# Reshaping an antibody against an EthD domain-containing protein

The target is an EthD domain-containing protein from Alphaproteobacteria.

Target sequence: MAHATLIVTCSGGTYFDRDHYVDVHLPLALACWQRHGLESASAYFPRDADATDVSVGIYRFRDEDALHAALASAETEAVMADVPRFTDATVSRIVGTPL

Starting antibody Fv, numbered sequentially along each chain: VH: QVQLKESGPGLVAPSQSLSITCTVSGFSLTKYDVSWIRQPPGKGLEWLGVILRYDKKRYNSAFLSRLSISKDNSKSQVFLKMNSLQTDDTAIYYCVREEYLRLDVWGAGTTVTVSS VL: DVLMTQTPLSLPVSLGDQASISCRSSQSLLLLEIYNYLEWYLQKPGQSPQLLIYKATNRFSGVPDRFSGSGSGTDFTLKINRVEAEDLGLYYCFQILHVTYTFGGGTKLEIK

Modelled complex:
Amino acid sequence: MAHATLIVTCSGGTYFDRDHYVDVHLPLALACWQRHGLESASAYFPRDADATDVSVGIYRFRDEDALHAALASAETEAVMADVPRFTDATVSRIVGTPL
Amino acid sequence: QVQLKESGPGLVAPSQSLSITCTVSGFSLTKYDVSWIRQPPGKGLEWLGVILRYDKKRYNSAFLSRLSISKDNSKSQVFLKMNSLQTDDTAIYYCVREEYLRLDVWGAGTTVTVSS
Amino acid sequence: DVLMTQTPLSLPVSLGDQASISCRSSQSLLLLEIYNYLEWYLQKPGQSPQLLIYKATNRFSGVPDRFSGSGSGTDFTLKINRVEAEDLGLYYCFQILHVTYTFGGGTKLEIK
Repeated sequence: MAHATLIVTCSGGTYFDRDHYVDVHLPLALACWQRHGLESASAYFPRDADATDVSVGIYRFRDEDALHAALASAETEAVMADVPRFTDATVSRIVGTPL
Repeated sequence: QVQLKESGPGLVAPSQSLSITCTVSGFSLTKYDVSWIRQPPGKGLEWLGVILRYDKKRYNSAFLSRLSISKDNSKSQVFLKMNSLQTDDTAIYYCVREEYLRLDVWGAGTTVTVSS
Repeated sequence: DVLMTQTPLSLPVSLGDQASISCRSSQSLLLLEIYNYLEWYLQKPGQSPQLLIYKATNRFSGVPDRFSGSGSGTDFTLKINRVEAEDLGLYYCFQILHVTYTFGGGTKLEIK
């Protein structure tokens, strides 16, 4: 089965708490979605203060069925409710398959 | 049983500071967030701020310069302090439990009147 | 700040009528195409507000099924199928996605 990746970008906004994202949000996502096939979660932040995107989160799942099951799961409520606690940025997502 | 109870000064003079204590029972402040909301007489609801289970705070932008929220987890108490009160700060002040972005349990509120 | 516009401001009804309250937000309340963080509250005379609906469509525990929420993004509706006397009071929508969190201006449900 091909791995599936959820790529979450945050852009704009007036605040982004990087320490919360790395120390709280990513571990929360692992705790909630590991049972649904989440294998790793990592974050990237721009080096330039003027970058359009303020963060990129990379969530790698076992396969695409696992990713969809995770997003549809009851555990997703906890993950999503944490978002406003670290940012007011616009949040968007894409699903990708590595080549 | 989950409860929140506000205790405040009742009457405060203009330019003074407001201090309200919210005492909670039936849940832990290390597992739930608490919001503060007020309602001026005959008017709508206004969200003031939240203190998260991890001690981080978010405030209504209109109150950033004069509002602070703190808590004591071991005493099950949340504190609201507002400086430089004016008469339009007269309101009922509520503390409210928040779970997963739901304001599910409200205190009965405490009335604060700002008058000379 | 996100502006929340409720209509109507006053909604006179007879008991047993259907009632519908509209709430519009100046920004989308849909997070990641999964949840809308729009809530509905009822404040009965002399009481604290109580939660009716969360995530736009979910009834809170103990709320009768004559209450239903619908909508997504920026347009939301609260419906009351058959209004009872205990339903009278002030209804507020509330967005809890974008800090600063904001309430609508309220709708008074009252007897004709």

All structures and binding effects described here are model predictions, not laboratory measurements.

## 1. Valine, proline and glutamate

Heavy-chain Leu52Val/Tyr100Pro with light-chain Leu32Glu gives a large predicted loss against the starting baseline. Light-chain Leu32 normally nestles against target Met80, Val91, Ser92 and Arg93, a largely nonpolar spot where burying a charge is probably costly. Proline also removes the ring lying along target Glu77, Ala78 and Ala81. No reliable complex emerges, so both explanations are tentative.

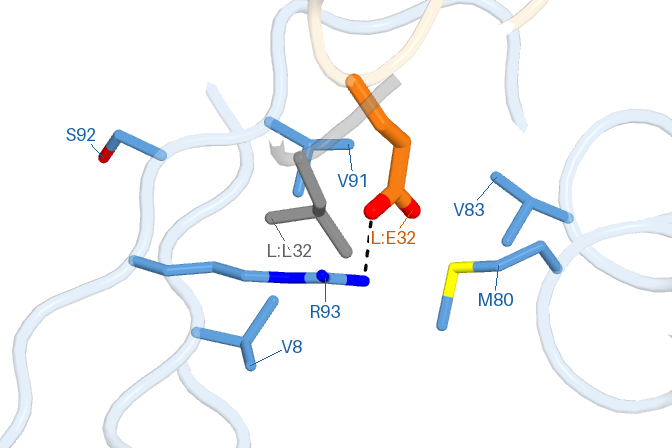
Light-chain Leu32Glu near target Met80, Val91 and Arg93, with the old side chain gray, the new one orange and target residues blue. In every panel, a dashed line is a polar contact in that particular model; the description keeps to bonds found in a majority of the models.

## 2. Acids in CDR-H3

With heavy-chain Tyr100Glu/Leu101Asp and light-chain Ile34Leu, computed binding goes down sharply. The original heavy-chain pair covers target Glu77, Ala78, Ala81 and Pro84. Two acids would plausibly repel the glutamate and sit poorly on the nonpolar residues, although this candidate's placement is uncertain. The starting design remains the baseline.

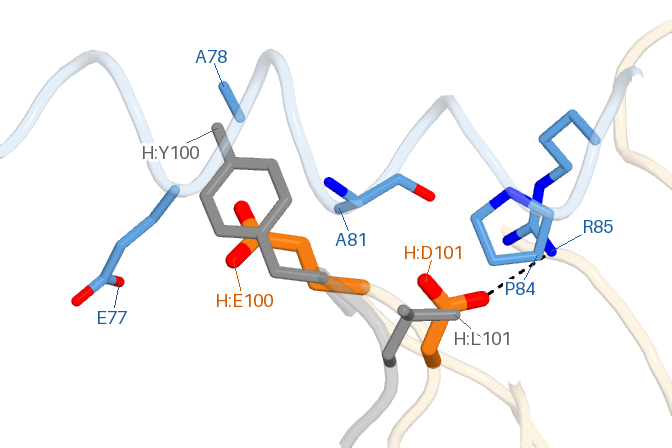
Heavy-chain Tyr100Glu/Leu101Asp beside target Glu77, Ala81 and Pro84.

## 3. Redistributing heavy-chain charge

Heavy-chain Arg53Thr/Glu99Lys/Tyr100Met makes a better predicted binder. Heavy-chain Arg53 holds a positive charge close to target Arg85, whereas threonine hydrogen-bonds to it, probably turning repulsion into attraction. Heavy-chain Met100 keeps the tyrosine's partners, and position 99 has no lasting target contact either way. The credit cannot be divided, and all three mutations enter the baseline.

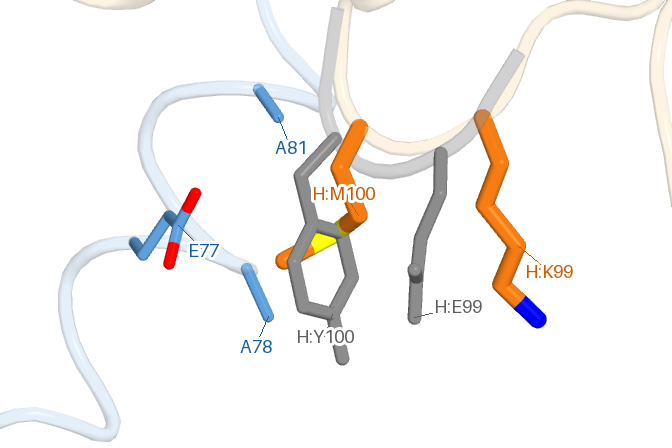
Heavy-chain Glu99Lys/Tyr100Met with target Glu77, Ala78 and Ala81.

## 4. Arginine, tryptophan and isoleucine

Combining heavy-chain Lys56Arg/Arg58Trp with light-chain Leu32Ile greatly reduces predicted binding. In the baseline, heavy-chain Lys56 pairs with target Asp17, while heavy-chain Arg58 rests on target Tyr15 and hydrogen-bonds to the backbone of target Arg85. A rigid tryptophan may disrupt that network, and isoleucine branches differently from leucine, but there is no dependable structure to settle the cause.

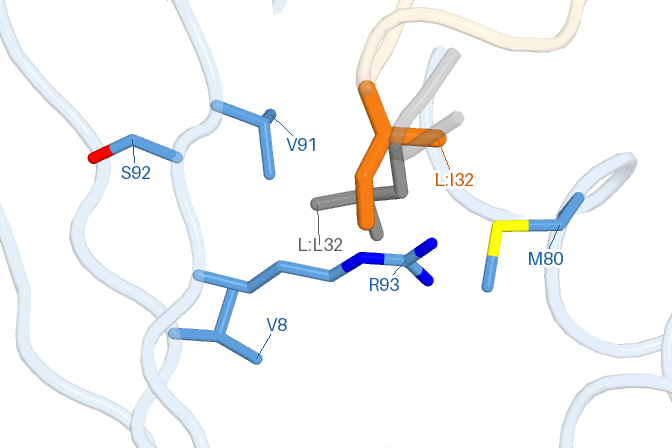
Light-chain Leu32Ile among target Met80, Val91, Ser92 and Arg93.

## 5. Serine, methionine and lysine

Next come heavy-chain Thr30Ser/Leu103Met and light-chain His98Lys, and computed binding goes up. None of the original residues touches the target consistently. The long light-chain lysine now reaches target Thr90 with a hydrogen bond, a plausible contributor. Both heavy-chain replacements stay out of steady contact, and heavy-chain Met100 slips off target Ala81. This candidate becomes the baseline.

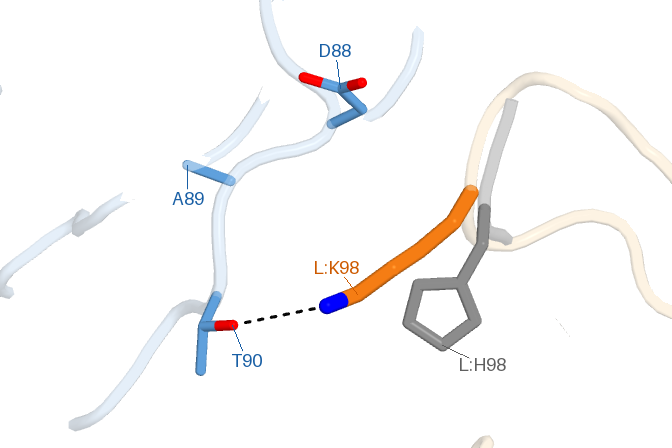
Light-chain His98Lys beside target Asp88, Ala89 and Thr90.

## 6. Leucine, phenylalanine and aspartate

Heavy-chain Met103Leu with light-chain Tyr35Phe/Asn58Asp leaves predicted binding essentially unchanged. Light-chain Phe35 lies against target Thr76, Glu77 and Met80 just as tyrosine does, suggesting that the ring matters more than its hydroxyl. The other two positions have no persistent target partner before or after. The baseline is kept.

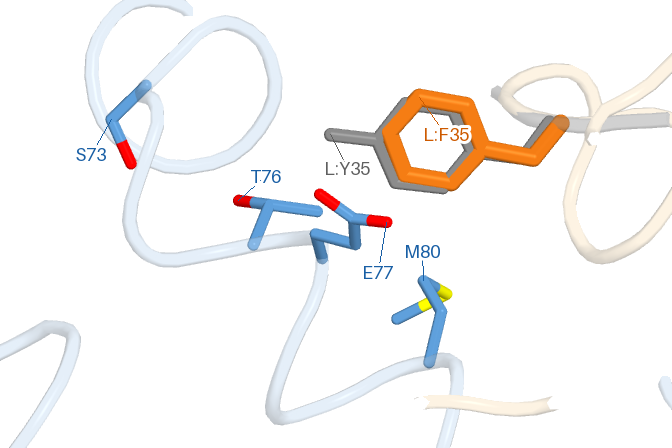
Light-chain Tyr35Phe with target Thr76, Glu77 and Met80.

## 7. Two rings and an arginine

A candidate carrying heavy-chain Tyr54Trp and light-chain Leu31Phe/Tyr35Arg is expected to be a much weaker binder. Both original light-chain residues help surround target Met80, where a wider side chain or a charge may fit badly. Tryptophan also replaces a tyrosine that hydrogen-bonds to target His20. The new contacts cannot be assigned reliably.

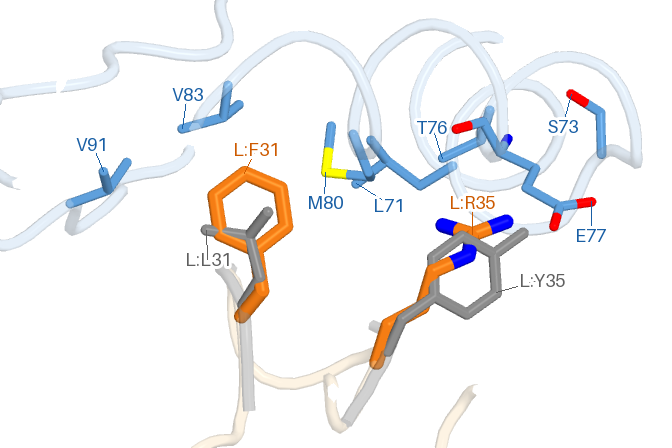
Light-chain Leu31Phe/Tyr35Arg overlaid on the baseline pose, near target Glu77, Met80 and Val91.

## 8. Threonine, tyrosine and glycine

Heavy-chain Lys57Thr/Met100Tyr/Leu101Gly brings a large predicted loss. Glycine gives up the leucine's hold on target Ala81 and Pro84, and may loosen the loop. Tyrosine meets target Ala81 instead of methionine's Glu77 and Ala78, while heavy-chain position 57 stays out of contact. Farther away, light-chain Glu33 loses its salt bridge to target Arg93. Since the starting design accommodates that tyrosine, glycine is the likelier cause.

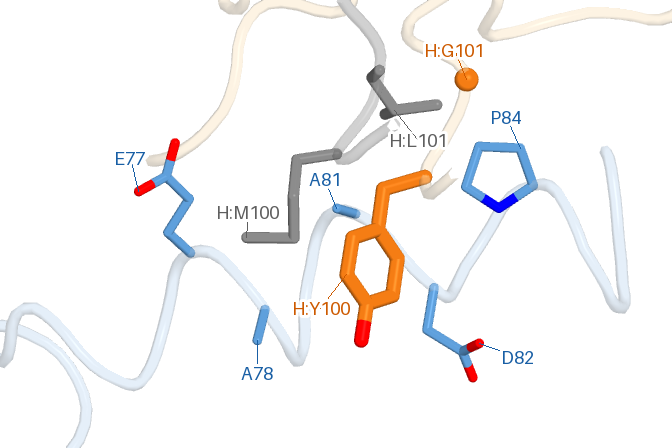
Heavy-chain Met100Tyr/Leu101Gly along target Glu77, Ala78, Ala81 and Pro84.

## 9. Resizing light-chain residues

Computed binding falls steeply with light-chain Leu31Ser/Tyr37Trp/Ile96Leu. Light-chain Leu31 ordinarily covers target Met80, Val83 and Val91, a greasy patch that small, polar serine is unlikely to fill. Light-chain Tyr37 also touches that methionine, so tryptophan could crowd it, while light-chain Ile96 only grazes target Pro84. The candidate finds no well-defined docking position.

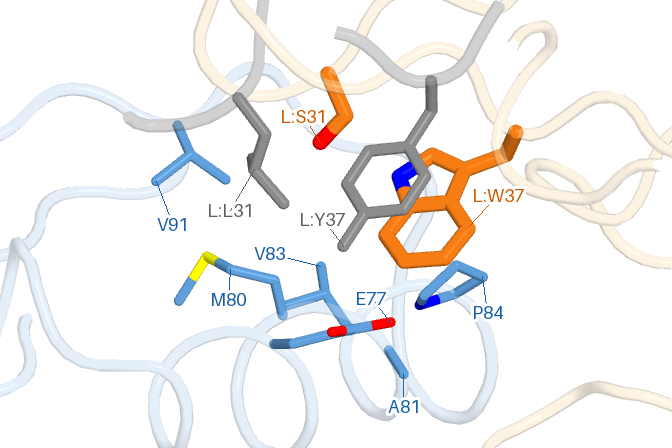
Light-chain Leu31Ser/Tyr37Trp around target Met80, Val83, Pro84 and Val91.

## 10. Three nonpolar replacements

Heavy-chain Leu52Met/Arg58Leu plus light-chain Leu97Val yields a poorer predicted binder. Heavy-chain Met52 still touches target Arg85, and heavy-chain Leu58 meets target Tyr15 and Arg85, but leucine cannot reproduce arginine's hydrogen bond to the target backbone. Heavy-chain Thr53 also loses its bond to target Arg85. New hydrogen bonds from heavy-chain Lys56 apparently do not compensate, and the light-chain valine makes only glancing contact.

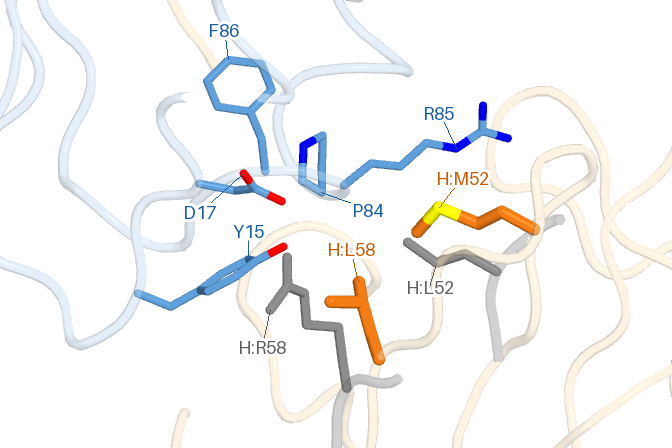
Heavy-chain Leu52Met/Arg58Leu near target Tyr15, Asp17 and Arg85.

## 11. Glycine, phenylalanine and arginine

For heavy-chain Asp33Gly with light-chain Tyr37Phe/Leu97Arg, predicted binding is greatly reduced. Target Arg85 loses its salt bridge to heavy-chain Asp33 and its hydrogen bond to heavy-chain Thr53, although it picks up heavy-chain Glu98. Light-chain Phe37 extends onto target Ala81 and Pro84, and light-chain Arg97 bonds to the backbone of target Ala89. These additions seem unable to replace a well-placed acid.

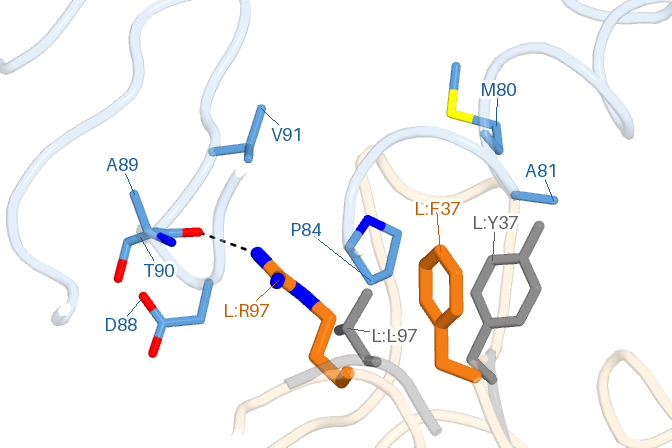
Light-chain Tyr37Phe/Leu97Arg with target Met80, Ala81, Pro84 and Ala89.

## 12. Moving an aspartate

Heavy-chain Asp33Gly/Thr53Asp with light-chain Tyr101Gln is a far poorer predicted binder. The salt bridge to target Arg85 moves from heavy-chain position 33 to 53, so one residue now stands in for the aspartate and threonine together. Glutamine also abandons the tyrosine's contact with target Pro84. The acid's location may matter as much as its presence.

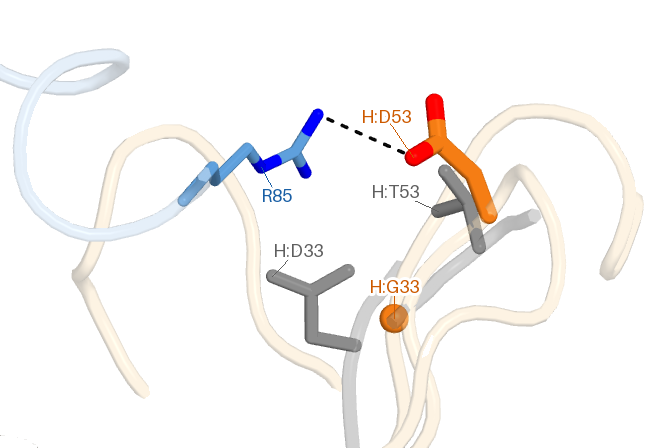
Heavy-chain Asp33Gly/Thr53Asp beside target Arg85.

## 13. Trading tyrosines and basic residues

Introducing heavy-chain Tyr54Arg/Arg102Tyr and light-chain Lys98Tyr sends computed binding far down. The original residues all make polar contacts: a hydrogen bond to target His20, a salt bridge to Glu77 and a hydrogen bond to Thr90, respectively. The new arginine might also repel target Arg85. Without a trustworthy model of the complex, these possibilities remain open.

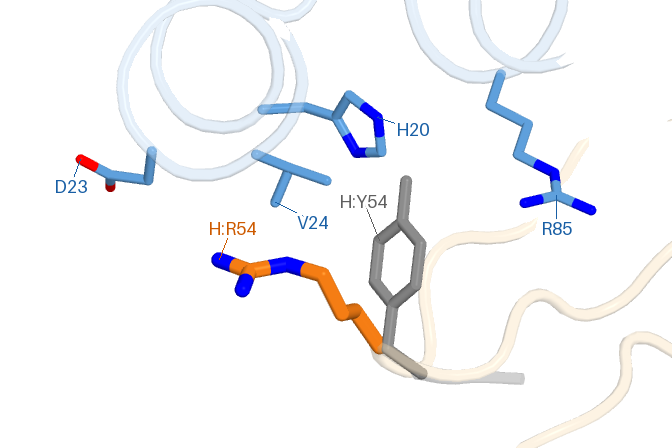
Heavy-chain Tyr54Arg near target His20, Val24 and Arg85.

## 14. Asparagine, proline and leucine

Heavy-chain Asp33Asn and light-chain Leu31Pro/Tyr35Leu together produce a large predicted loss. Asparagine resembles aspartate in shape but lacks the charge to form a salt bridge with target Arg85. Around target Met80, proline may distort the light-chain loop, while leucine removes an aromatic face. How this candidate would sit on the target is unresolved.

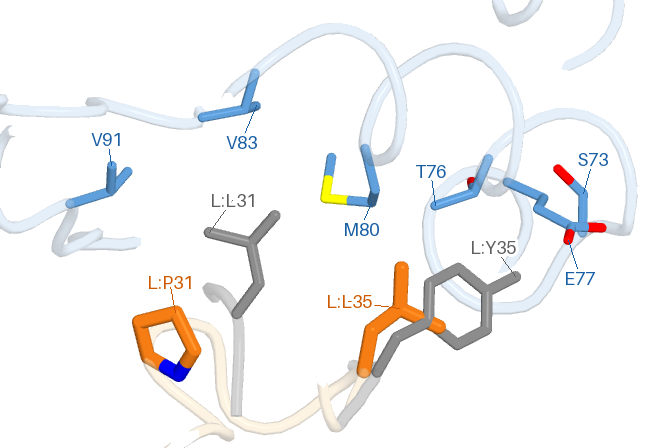
Light-chain Leu31Pro/Tyr35Leu placed on the baseline pose, with target Glu77, Met80 and Val91.

## 15. Valine, tyrosine and threonine

With heavy-chain Tyr54Val and light-chain Leu32Tyr/Val99Thr, the antibody is expected to be a much weaker binder. Valine cannot supply the tyrosine's hydrogen bond to target His20. The light-chain tyrosine may be too bulky beside target Met80 and Val91, and threonine adds polarity against target Tyr15. These inferences rest on baseline contacts, since no convincing new arrangement appears.

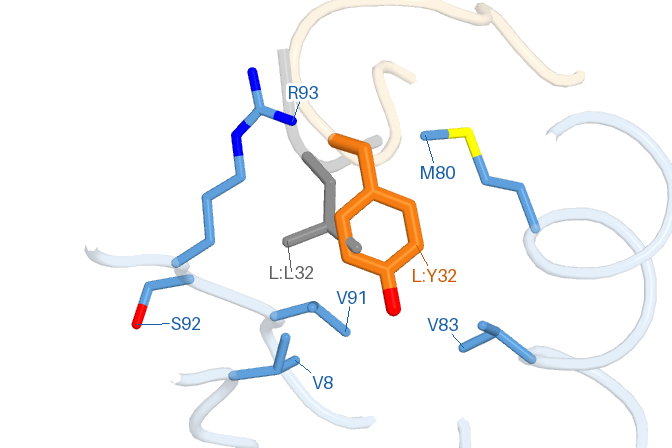
Light-chain Leu32Tyr next to target Met80, Val91 and Arg93.

## 16. Three mutations in CDR-L3

Light-chain Ile96Leu/Val99Leu/Tyr101His delivers a predicted gain. Light-chain Leu99 keeps valine's contact with target Tyr15 and adds a backbone hydrogen bond to target Asp88. Leucine's side chain cannot make that bond, which hints at a repositioned loop. Light-chain Leu96 still only brushes target Pro84, and histidine gives up the tyrosine's contact there.

Elsewhere, light-chain Ile34 and Tyr37 gain interactions with target Met80, while light-chain Lys55 releases target Glu77. The benefit may come from this broader adjustment, and all three mutations join the baseline.

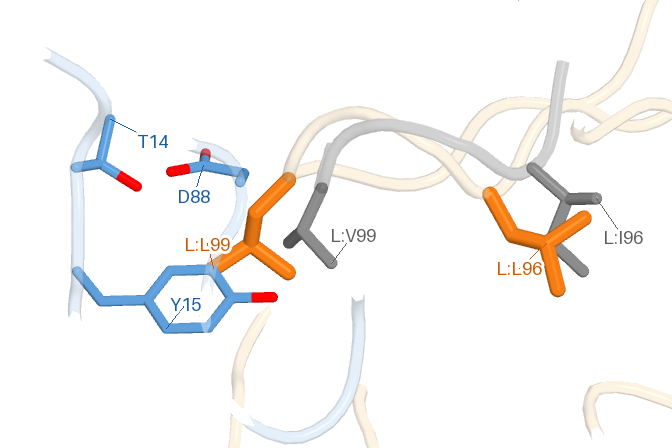
Light-chain Ile96Leu/Val99Leu with target Thr14, Tyr15 and Asp88.

## 17. Lysine, valine and asparagine

After heavy-chain Thr53Lys/Met100Val and light-chain Lys98Asn, predicted binding is sharply reduced. Lysine loses threonine's hydrogen bond to target Arg85 and restores a positive charge at that position. The shorter valine reaches target Ala78 but neither Glu77 nor Ala81. Asparagine merely skims target Asp88, whose backbone hydrogen-bonds to light-chain Lys98 in the baseline. Each could contribute, and none is kept.

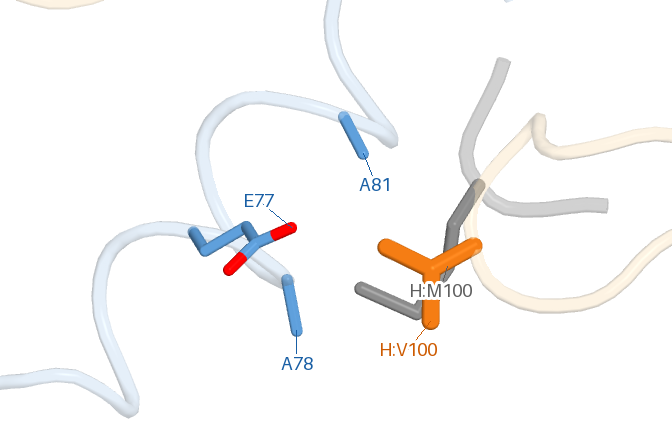
Heavy-chain Met100Val facing target Glu77, Ala78 and Ala81.

## The resulting design

Candidate 16 is the best overall, a far better predicted binder than the starting antibody, with a confidently modelled interface. It carries heavy-chain Thr30Ser/Arg53Thr/Glu99Lys/Tyr100Met/Leu103Met and light-chain Ile96Leu/His98Lys/Val99Leu/Tyr101His.

Final sequence: VH: QVQLKESGPGLVAPSQSLSITCTVSGFSLSKYDVSWIRQPPGKGLEWLGVILTYDKKRYNSAFLSRLSISKDNSKSQVFLKMNSLQTDDTAIYYCVREKMLRMDVWGAGTTVTVSS VL: DVLMTQTPLSLPVSLGDQASISCRSSQSLLLLEIYNYLEWYLQKPGQSPQLLIYKATNRFSGVPDRFSGSGSGTDFTLKINRVEAEDLGLYYCFQLLKLTHTFGGGTKLEIK

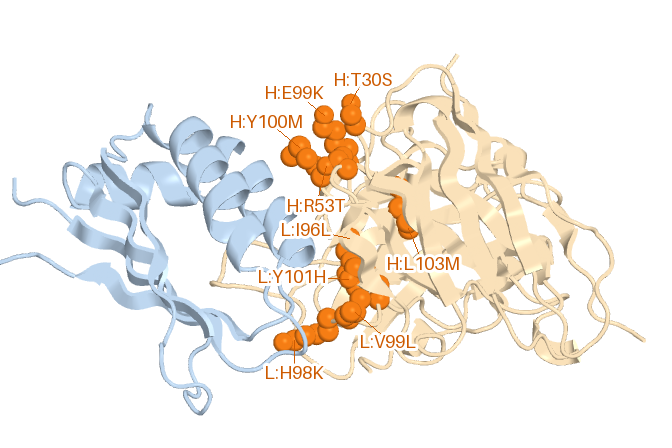
The whole final complex, with the target pale blue, the antibody pale orange and side chains that differ from the start as orange spheres.

## What this target wants

Because the mutations come in groups, preferences at single positions are inferences. Around target Arg85, the predictions favor an acid at heavy-chain position 33, leucine at 52 and a small, neutral hydrogen-bonding residue such as threonine at 53. Heavy-chain Tyr54, Lys56 and Arg58 extend this network to target His20, Asp17 and Tyr15.

Around target Met80 and Val91, they favor nonpolar cover from light-chain Leu31, Leu32 and Ile34, with Tyr37 and an aromatic ring at 35. Along the helical face from target Glu77 to Pro84, heavy-chain Met100 and Leu101 offer uncharged side chains with enough reach. Near target Asp88 and Tyr15, the preferred light-chain pair is Lys98 for hydrogen bonding and Leu99 for packing.

The predictions disfavor removing the charge of heavy-chain Asp33, placing positive charge near target Arg85, putting acids on nonpolar patches, and shrinking or enlarging the leucines that cover them. Extra contacts alone do not ensure a predicted gain: every candidate that improves computed binding preserves heavy-chain Asp33 and Leu101 and light-chain Leu31 and Leu32, and adjusts the positions around them.